Designing a minibinder for a bacterial DUF5615 protein

A tyrosine stands out from a helix of the target, a bacterial DUF5615 domain-containing protein. Acidic residues share its helix, and beyond them lie aromatic side chains and several arginines.

Target sequence: MKPRFLLDENVSLNVQTQLKRLGNEIVVLAVGDPDAPSKGTQDPEILLWLEANDFILVTENRRTMPDHLTRHYEEGHFVPGILWIRPRTSLGRIVETLFQLWLSSEHEQFLHRNEFIP

Starting binder, 94 residues: KKMAEEVKKEVLKKMGKKGKKHLKGFDKEFEKFKKKLKKLGKSEKEAFRNFLNLLIVSVIKADYEDDDDDDAEEDEKLAELIQNFATKFQKQLQ

Structure prediction before any mutation:
């Protein structure tokens, strides 16, 4: 199964658009999409959504997400995978990296993993 | 316990003094965490996996808070080192 990505709300929607241009079969949702958590959904609920729907989180939120993840893990939950965007990474580098990961990887390879991208 | 010692040894080997900072109270916190997750029906292996992820995100938070610190790059390396061990451990669960 190919990777399924959820972009958190701080990630540019242009990342989603550019990925879909590279491969229209790529499953990439953004917070606020009809099939994704609504805008304003709090981080703990997003984490539960990721677990329930089997999506890999793509995030640049190192400010508050770690605290929410700590509680999530303390409650016995997991996340299917997390891709941490390094500070000051350009849109093009994010898109290229996600596309290469999608090409080279299977979804299950990200289970319980934290990866730093690019 | 044997895997916990392996993680601590590898972190100290590659990170030295900085790794020791993040390992402070490791055994005590893991036993507390293990008891908590056992009450939720989780195995020791599941508890250890979640504990390693908890440690990884705590390092990520520290890296953000130390943005002006010379050690910012070393904290990300520590998170990657713990993640690599967690990945190795996860394969052993299969």
């Amino acid at each position: 199964m190919k990777p399924r990505f959820l972009l958190d709300e701080n990630v540019s929607l242009n990342v989603q658009t550019q990925l879909k241009r590279l491969g229209n079969e790529i499953v990439v949702l953004a917070v606020g999409d009809p099939d994704a958590p609504s805008k304003g959904t709090q981080d703990p609920e997003i984490l539960l959504w990721l677990e329930a729907n089997d999506f890999i989180l793509v995030t640049e939120n190192r400010r508050t997400m770690p605290d929410h993840l700590t509680r999530h893990y303390e409650e016995g939950h997991f996340v299917p995978g997390i891709l941490w965007i390094r500070p000051r990474t350009s849109l093009g580098r994010i898109v290229e990296t996600l596309f290469q990961l999608w090409l080279s990887s299977e979804h299950e390879q990200f289970l319980h993993r934290n990866e730093f991208i690019p | 316990k044997k895997m916990a010692e392996e993680v601590k040894k590898e972190v100290l080997k590659k990170m030295g003094k900085k790794g020791k900072k993040h390992l402070k109270g490791f055994d005590k916190e893991f036993e507390k965490f293990k008891k908590k997750l056992k009450k939720l029906g989780k195995s020791e292996k599941e508890a250890f996996r979640n504990f390693l992820n908890l440690l990884i995100v705590s390092v990520i938070k520290a890296d953000y808070e130390d943005d002006d610190d010379d050690d910012a790059e070393e904290d990300e390396k520590l998170a990657e080192l713990i993640q690599n061990f967690a990945t190795k451990f996860q394969k052993q669960l299969q």

All structures here are modeled, and every verdict on binding is a prediction drawn from them, not a measurement.

The binder's helix 4 crosses that tyrosine, Y73, and reaches target W84 and R62. Helix 3 meets target E74, while helix 5 covers target N114, F116 and R86. Mutations are always in the binder. Each mutant is built on and compared with the reference, the best design so far, which is initially the starting binder.

K36Y replaces a helix 3 lysine that forms a salt bridge with target E74. The mutant ranks about level with the reference and is set aside. Tyrosine still rests against E74, suggesting that the charge pair is dispensable.

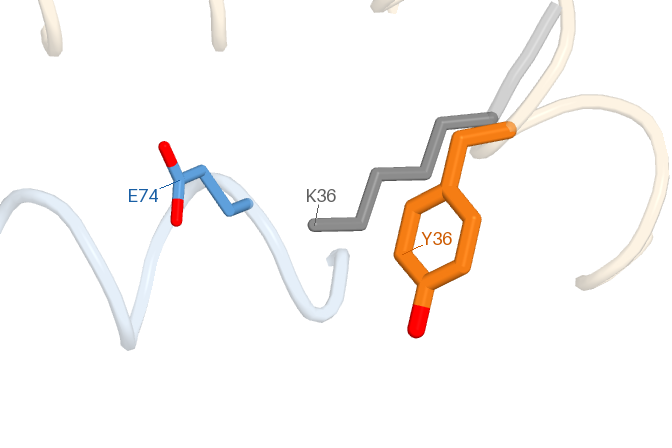
K36Y beside target E74, with the old side chain in gray, the new in orange and target residues in blue. The close-ups each come from a single predicted structure, whose polar contacts are dashed; only those that persist from model to model count as bonds in the text.

E80K reverses a helix 5 charge that pairs with target R86 and lies against target F116. Predicted binding hardly changes, and E80 stays. The lysine sits near the like-charged R86, and the contacts do not explain why this is tolerated.

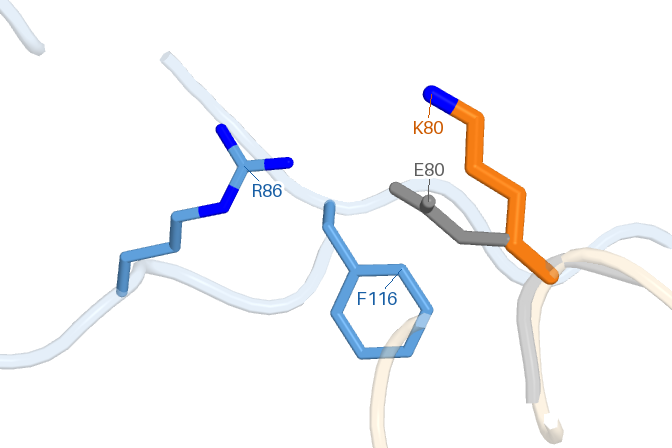
E80K with target R86 and F116.

F33Y+L54M+Q83S alters three helices: F33 touches target Y73 and E74, L54 touches target T70 and E74, and Q83 hydrogen-bonds to target N114. The rank is much the same, so none is kept. Y33 bonds to the backbone of Y73 and M54 also reaches that residue, while the short S83 keeps only a bond to the N114 backbone. Gains and losses may cancel.

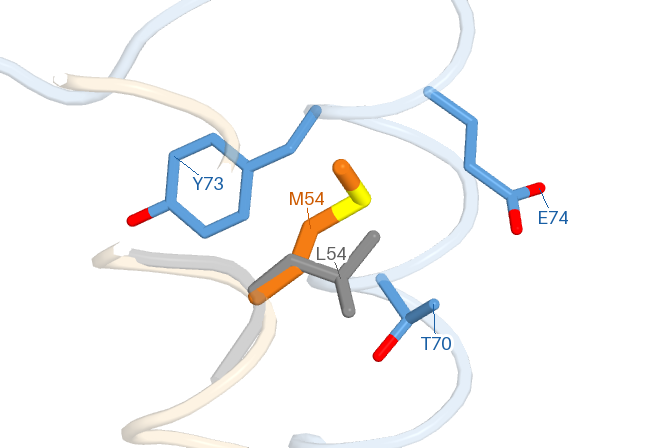
L54M with target T70, Y73 and E74.

T87D changes a helix 5 threonine that only grazes target R113. It ranks neither higher nor lower and is dropped. Aspartate does form a salt bridge with R113, but the cost of taking both charges out of water may offset it.

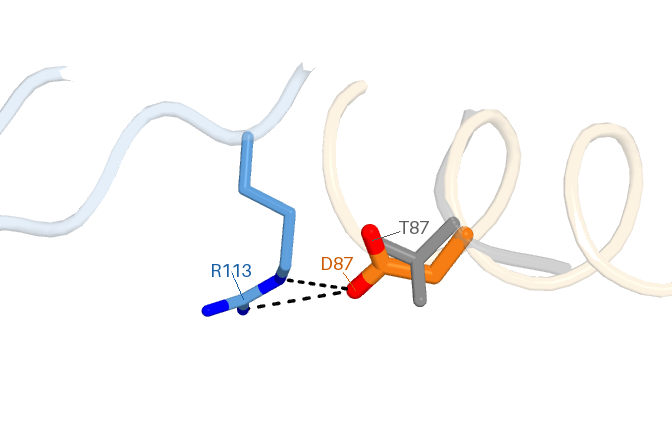
T87D beside target R113.

F33K+I60H replaces the ring against target Y73 and E74 and a helix 4 isoleucine nestled among target R62, W84 and F116. This mutant is predicted to bind far worse, and no reliable pose emerges. Losing hydrophobic cover is a plausible cause, though the two mutations cannot be separated.

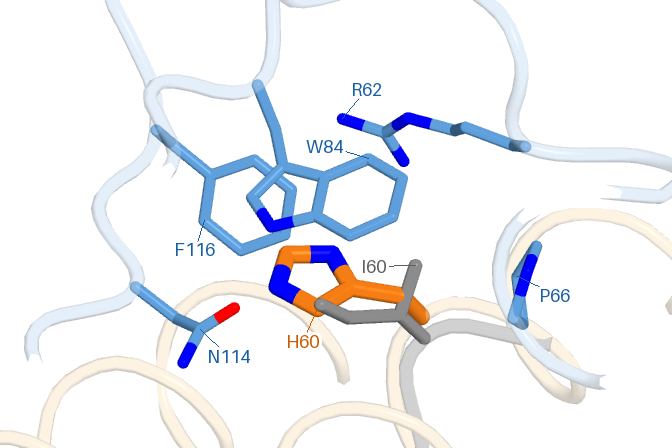
I60H with target R62, W84 and F116.

K42Y changes a loop lysine that leans on target G76. The mutant ranks higher and becomes the reference. Tyrosine keeps that contact and adds a hydrogen bond to the G76 backbone. Glycine leaves its main chain accessible, which probably suits a flat ring with a polar tip.

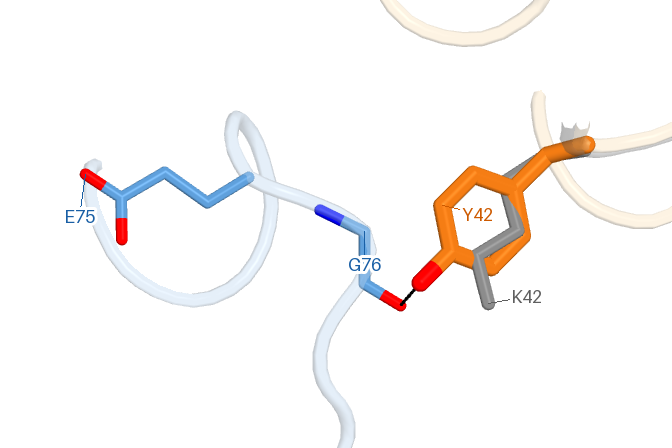
K42Y with target E75 and G76.

In L54I+D63S+Q90F, the old leucine meets target T70, Y73 and E74, D63 in helix 4 has no lasting partner, and Q90 in helix 5 touches target H112. The trio is predicted to bind better, and all three are carried forward. I54 sits on T70 and Y73, S63 hydrogen-bonds to target R62, and F90 finds no stable contact in this model. The serine's bond may help, but no mutation can claim the gain alone.

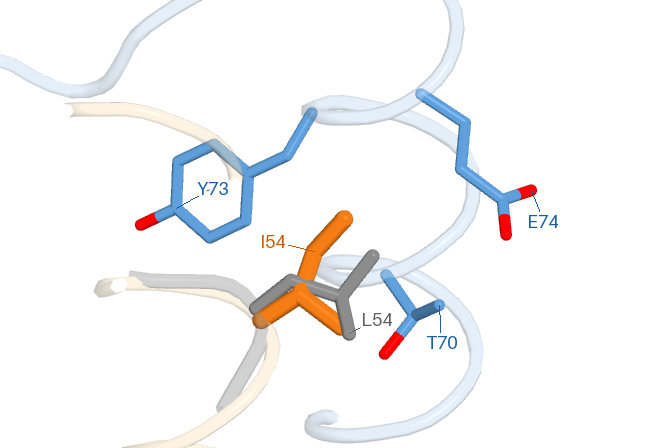
L54I with target T70, Y73 and E74.

E76L+A79V alters two helix 5 residues lying on target F116, of which E76 also pairs with target R62 and R86. It ranks lower. Both new side chains still reach F116, but the salt bridges vanish, as does the one from binder E80 to R86. Hydrophobic contact seems a poor substitute for an acid between arginines.

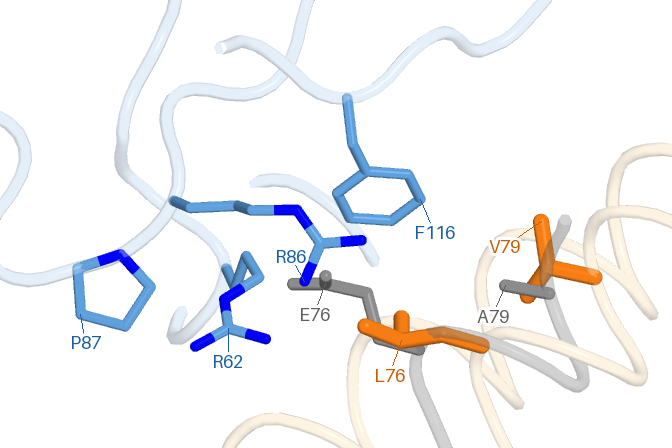
E76L+A79V with target R62, R86 and F116.

R49E+K61T+S63F spans helix 4, where R49 touches target H112, K61 pairs with target D67, and S63 bonds to target R62. Predicted binding is far worse, and the binder cannot be placed with confidence. Lost polar bonds or bulk at position 63 could be responsible, but there are no contacts to check.

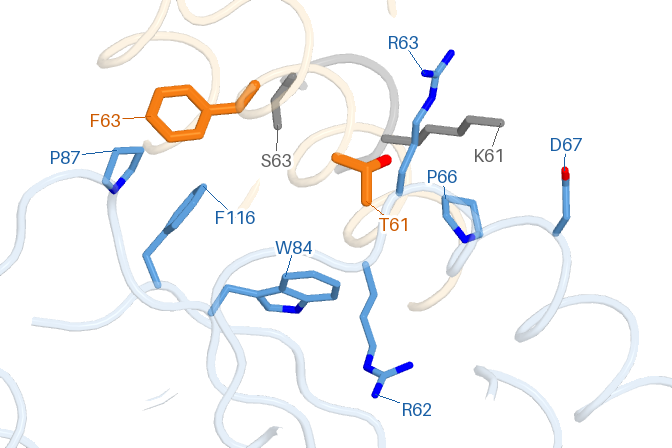
K61T+S63F with target R62, P66, D67 and P87.

D69E lengthens a helix 5 aspartate that just brushes target R88. The ranking holds steady, and D69 remains. Glutamate forms a salt bridge with R88, apparently one of little added value.

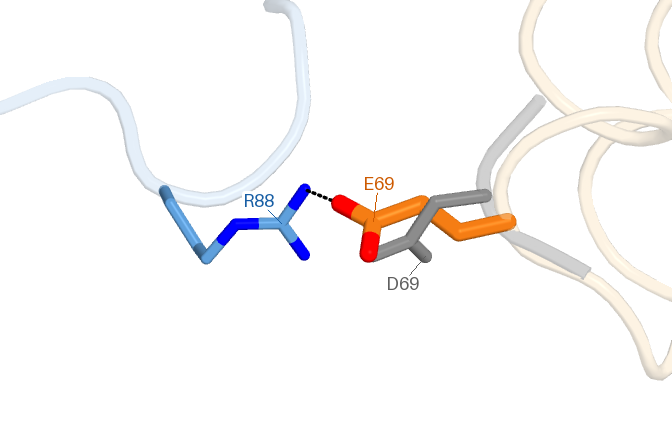
D69E beside target R88.

L40R+S63Y replaces a helix 3 leucine on target E75 and the serine bonded to target R62. The pair ranks far lower. R40 still touches E75, while Y63 trades the hydrogen bond for packing against R62 and target P87. Both mutants with a ring at 63 fare badly, hinting that a small residue fits best, although neither isolates that change.

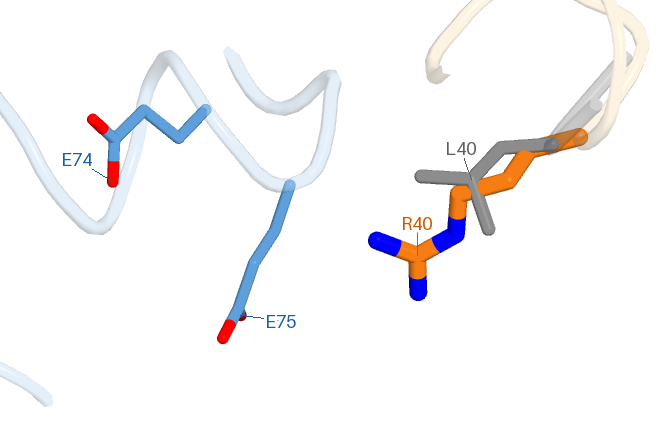
L40R with target E74 and E75.

F33H+R49I changes the phenylalanine on target Y73 and E74 and the arginine on target H112. Binding is predicted to be better, and this becomes the reference. H33 only skims its neighbors, I49 lies against H112, and binder N53 moves its hydrogen bond from target N114 to H112. A compact, uncharged side chain may suit the histidine ring, but the credit belongs to the pair.

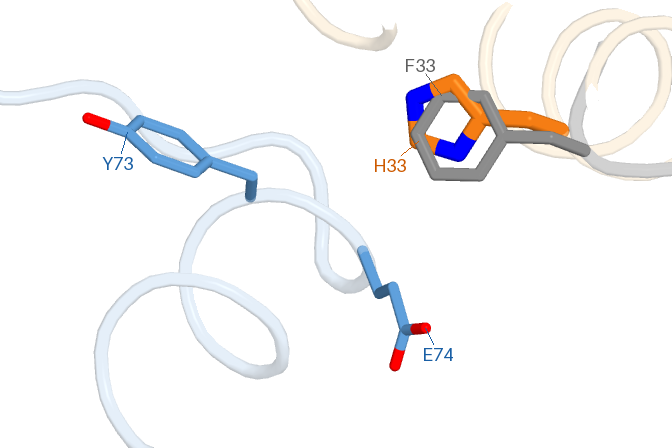
F33H with target Y73 and E74.

E76R reverses the charge that bridges target R62 and R86. The mutant ranks lower. Arginine keeps contact with target F116 but puts a positive charge beside both target arginines, so repulsion probably replaces attraction.

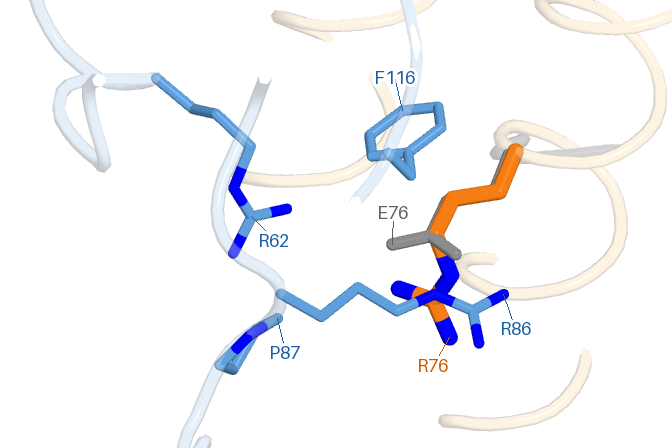
E76R with target R62, R86 and F116.

N50K+I54L+F90L alters an asparagine that touches target Y73 and bonds to the target H77 backbone, the isoleucine on target T70, Y73 and E74, and a ring that now lies on target L111 and H112. It is predicted to bind far worse. L54 keeps the same partners, but K50 holds none and L90 scarcely reaches H112, making these two the likelier causes.

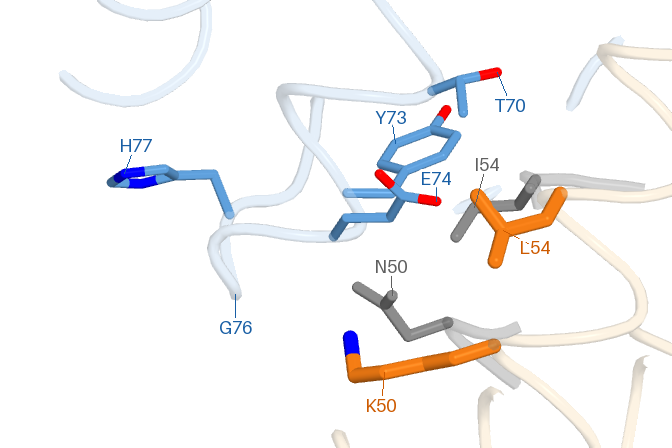
N50K+I54L with target T70, Y73, E74 and H77.

H33F+Y64D+F90Q changes the histidine near target E74, a helix 4 tyrosine against target R62 and R63, and the ring on target L111 and H112. The result ranks far below the reference. F33 touches E74, D64 keeps only R62, Q90 keeps only H112, and binder N50 loses its contacts. The rings at 64 and 90 may supply packing that smaller polar residues cannot.

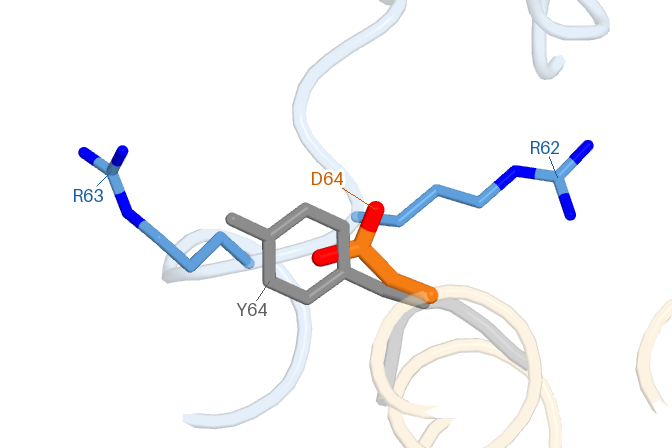
Y64D with target R62 and R63.

N50F+K61V replaces the asparagine bonded to the target H77 backbone and the lysine paired with target D67. Predicted binding worsens. F50 meets target Y73 and H112, and V61 meets target R63, P66 and W84, but both polar links are gone and binder Y42 leaves target G76. The added packing apparently does not repay these losses.

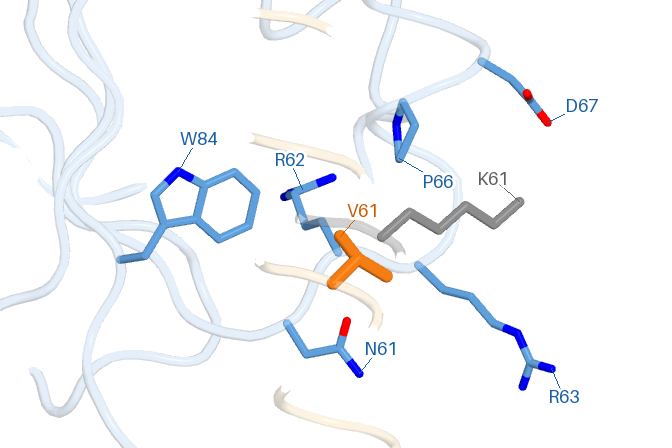
K61V with target R63, P66, D67 and W84.

V57W+E76Y enlarges a helix 4 valine seated on target P66, L69 and Y73, and replaces the glutamate between target R62 and R86. This mutant ranks lower. W57 extends to target T70, I82 and N114, and Y76 hydrogen-bonds to R62, yet the salt bridges at 76 and the bond from binder N50 to target H77 disappear. Losing the acid may be explanation enough, so the effect of tryptophan is uncertain.

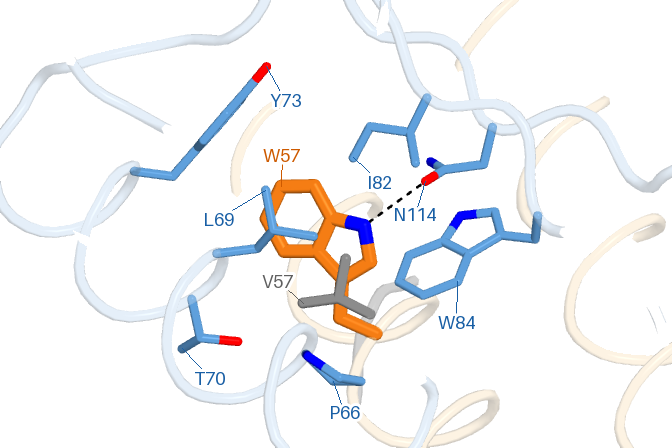
V57W with target P66, L69, Y73 and I82.

D69E returns on the current reference, where the aspartate already pairs with target R88. Its rank is essentially unchanged, and the reference stands. Glutamate makes the same salt bridge, so either length seems to serve.

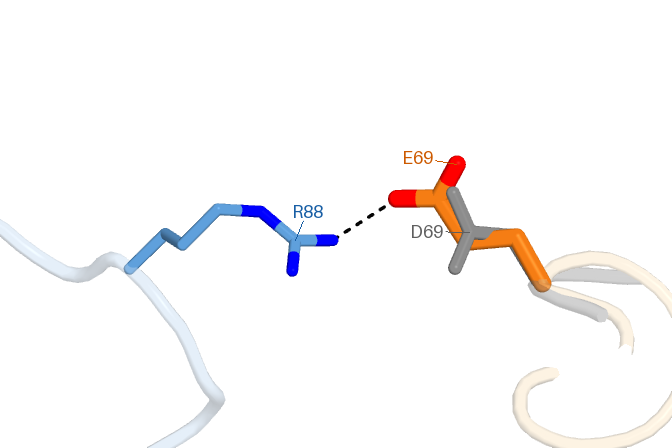
D69E next to target R88.

The best design overall is F33H+K42Y+R49I+L54I+D63S+Q90F. It ranks far higher than the start, and its interface is modeled with confidence.

Final sequence: KKMAEEVKKEVLKKMGKKGKKHLKGFDKEFEKHKKKLKKLGYSEKEAFINFLNILIVSVIKASYEDDDDDDAEEDEKLAELIQNFATKFFKQLQ

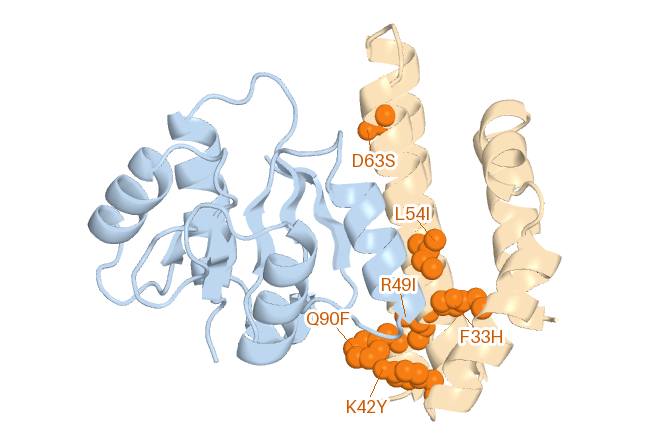
The final complex, with the target in pale blue, the binder in pale orange and side chains that differ from the start as orange spheres.

The predictions favor a binder whose helix 4 lays aliphatic side chains at 54, 57 and 60 across target Y73, P66, W84 and F116, flanked by hydrogen bonds from binder N50 and N53. Single mutations support tyrosine at 42, against the target G76 backbone, and glutamate at 76, between target R62 and R86. Combined mutations suggest, less firmly, isoleucine at 49 and phenylalanine at 90 around target H112, a small polar residue at 63, tyrosine at 64, and lysine at 61 facing target D67.

The predictions disfavor removing the acid at 76 and, with the same caution about combinations, replacing N50, making 60 polar or putting a ring at 63. Salt bridges from binder positions 36, 69, 80 and 87 make little predicted difference, so charge is best matched at 76, where one acid meets two target arginines.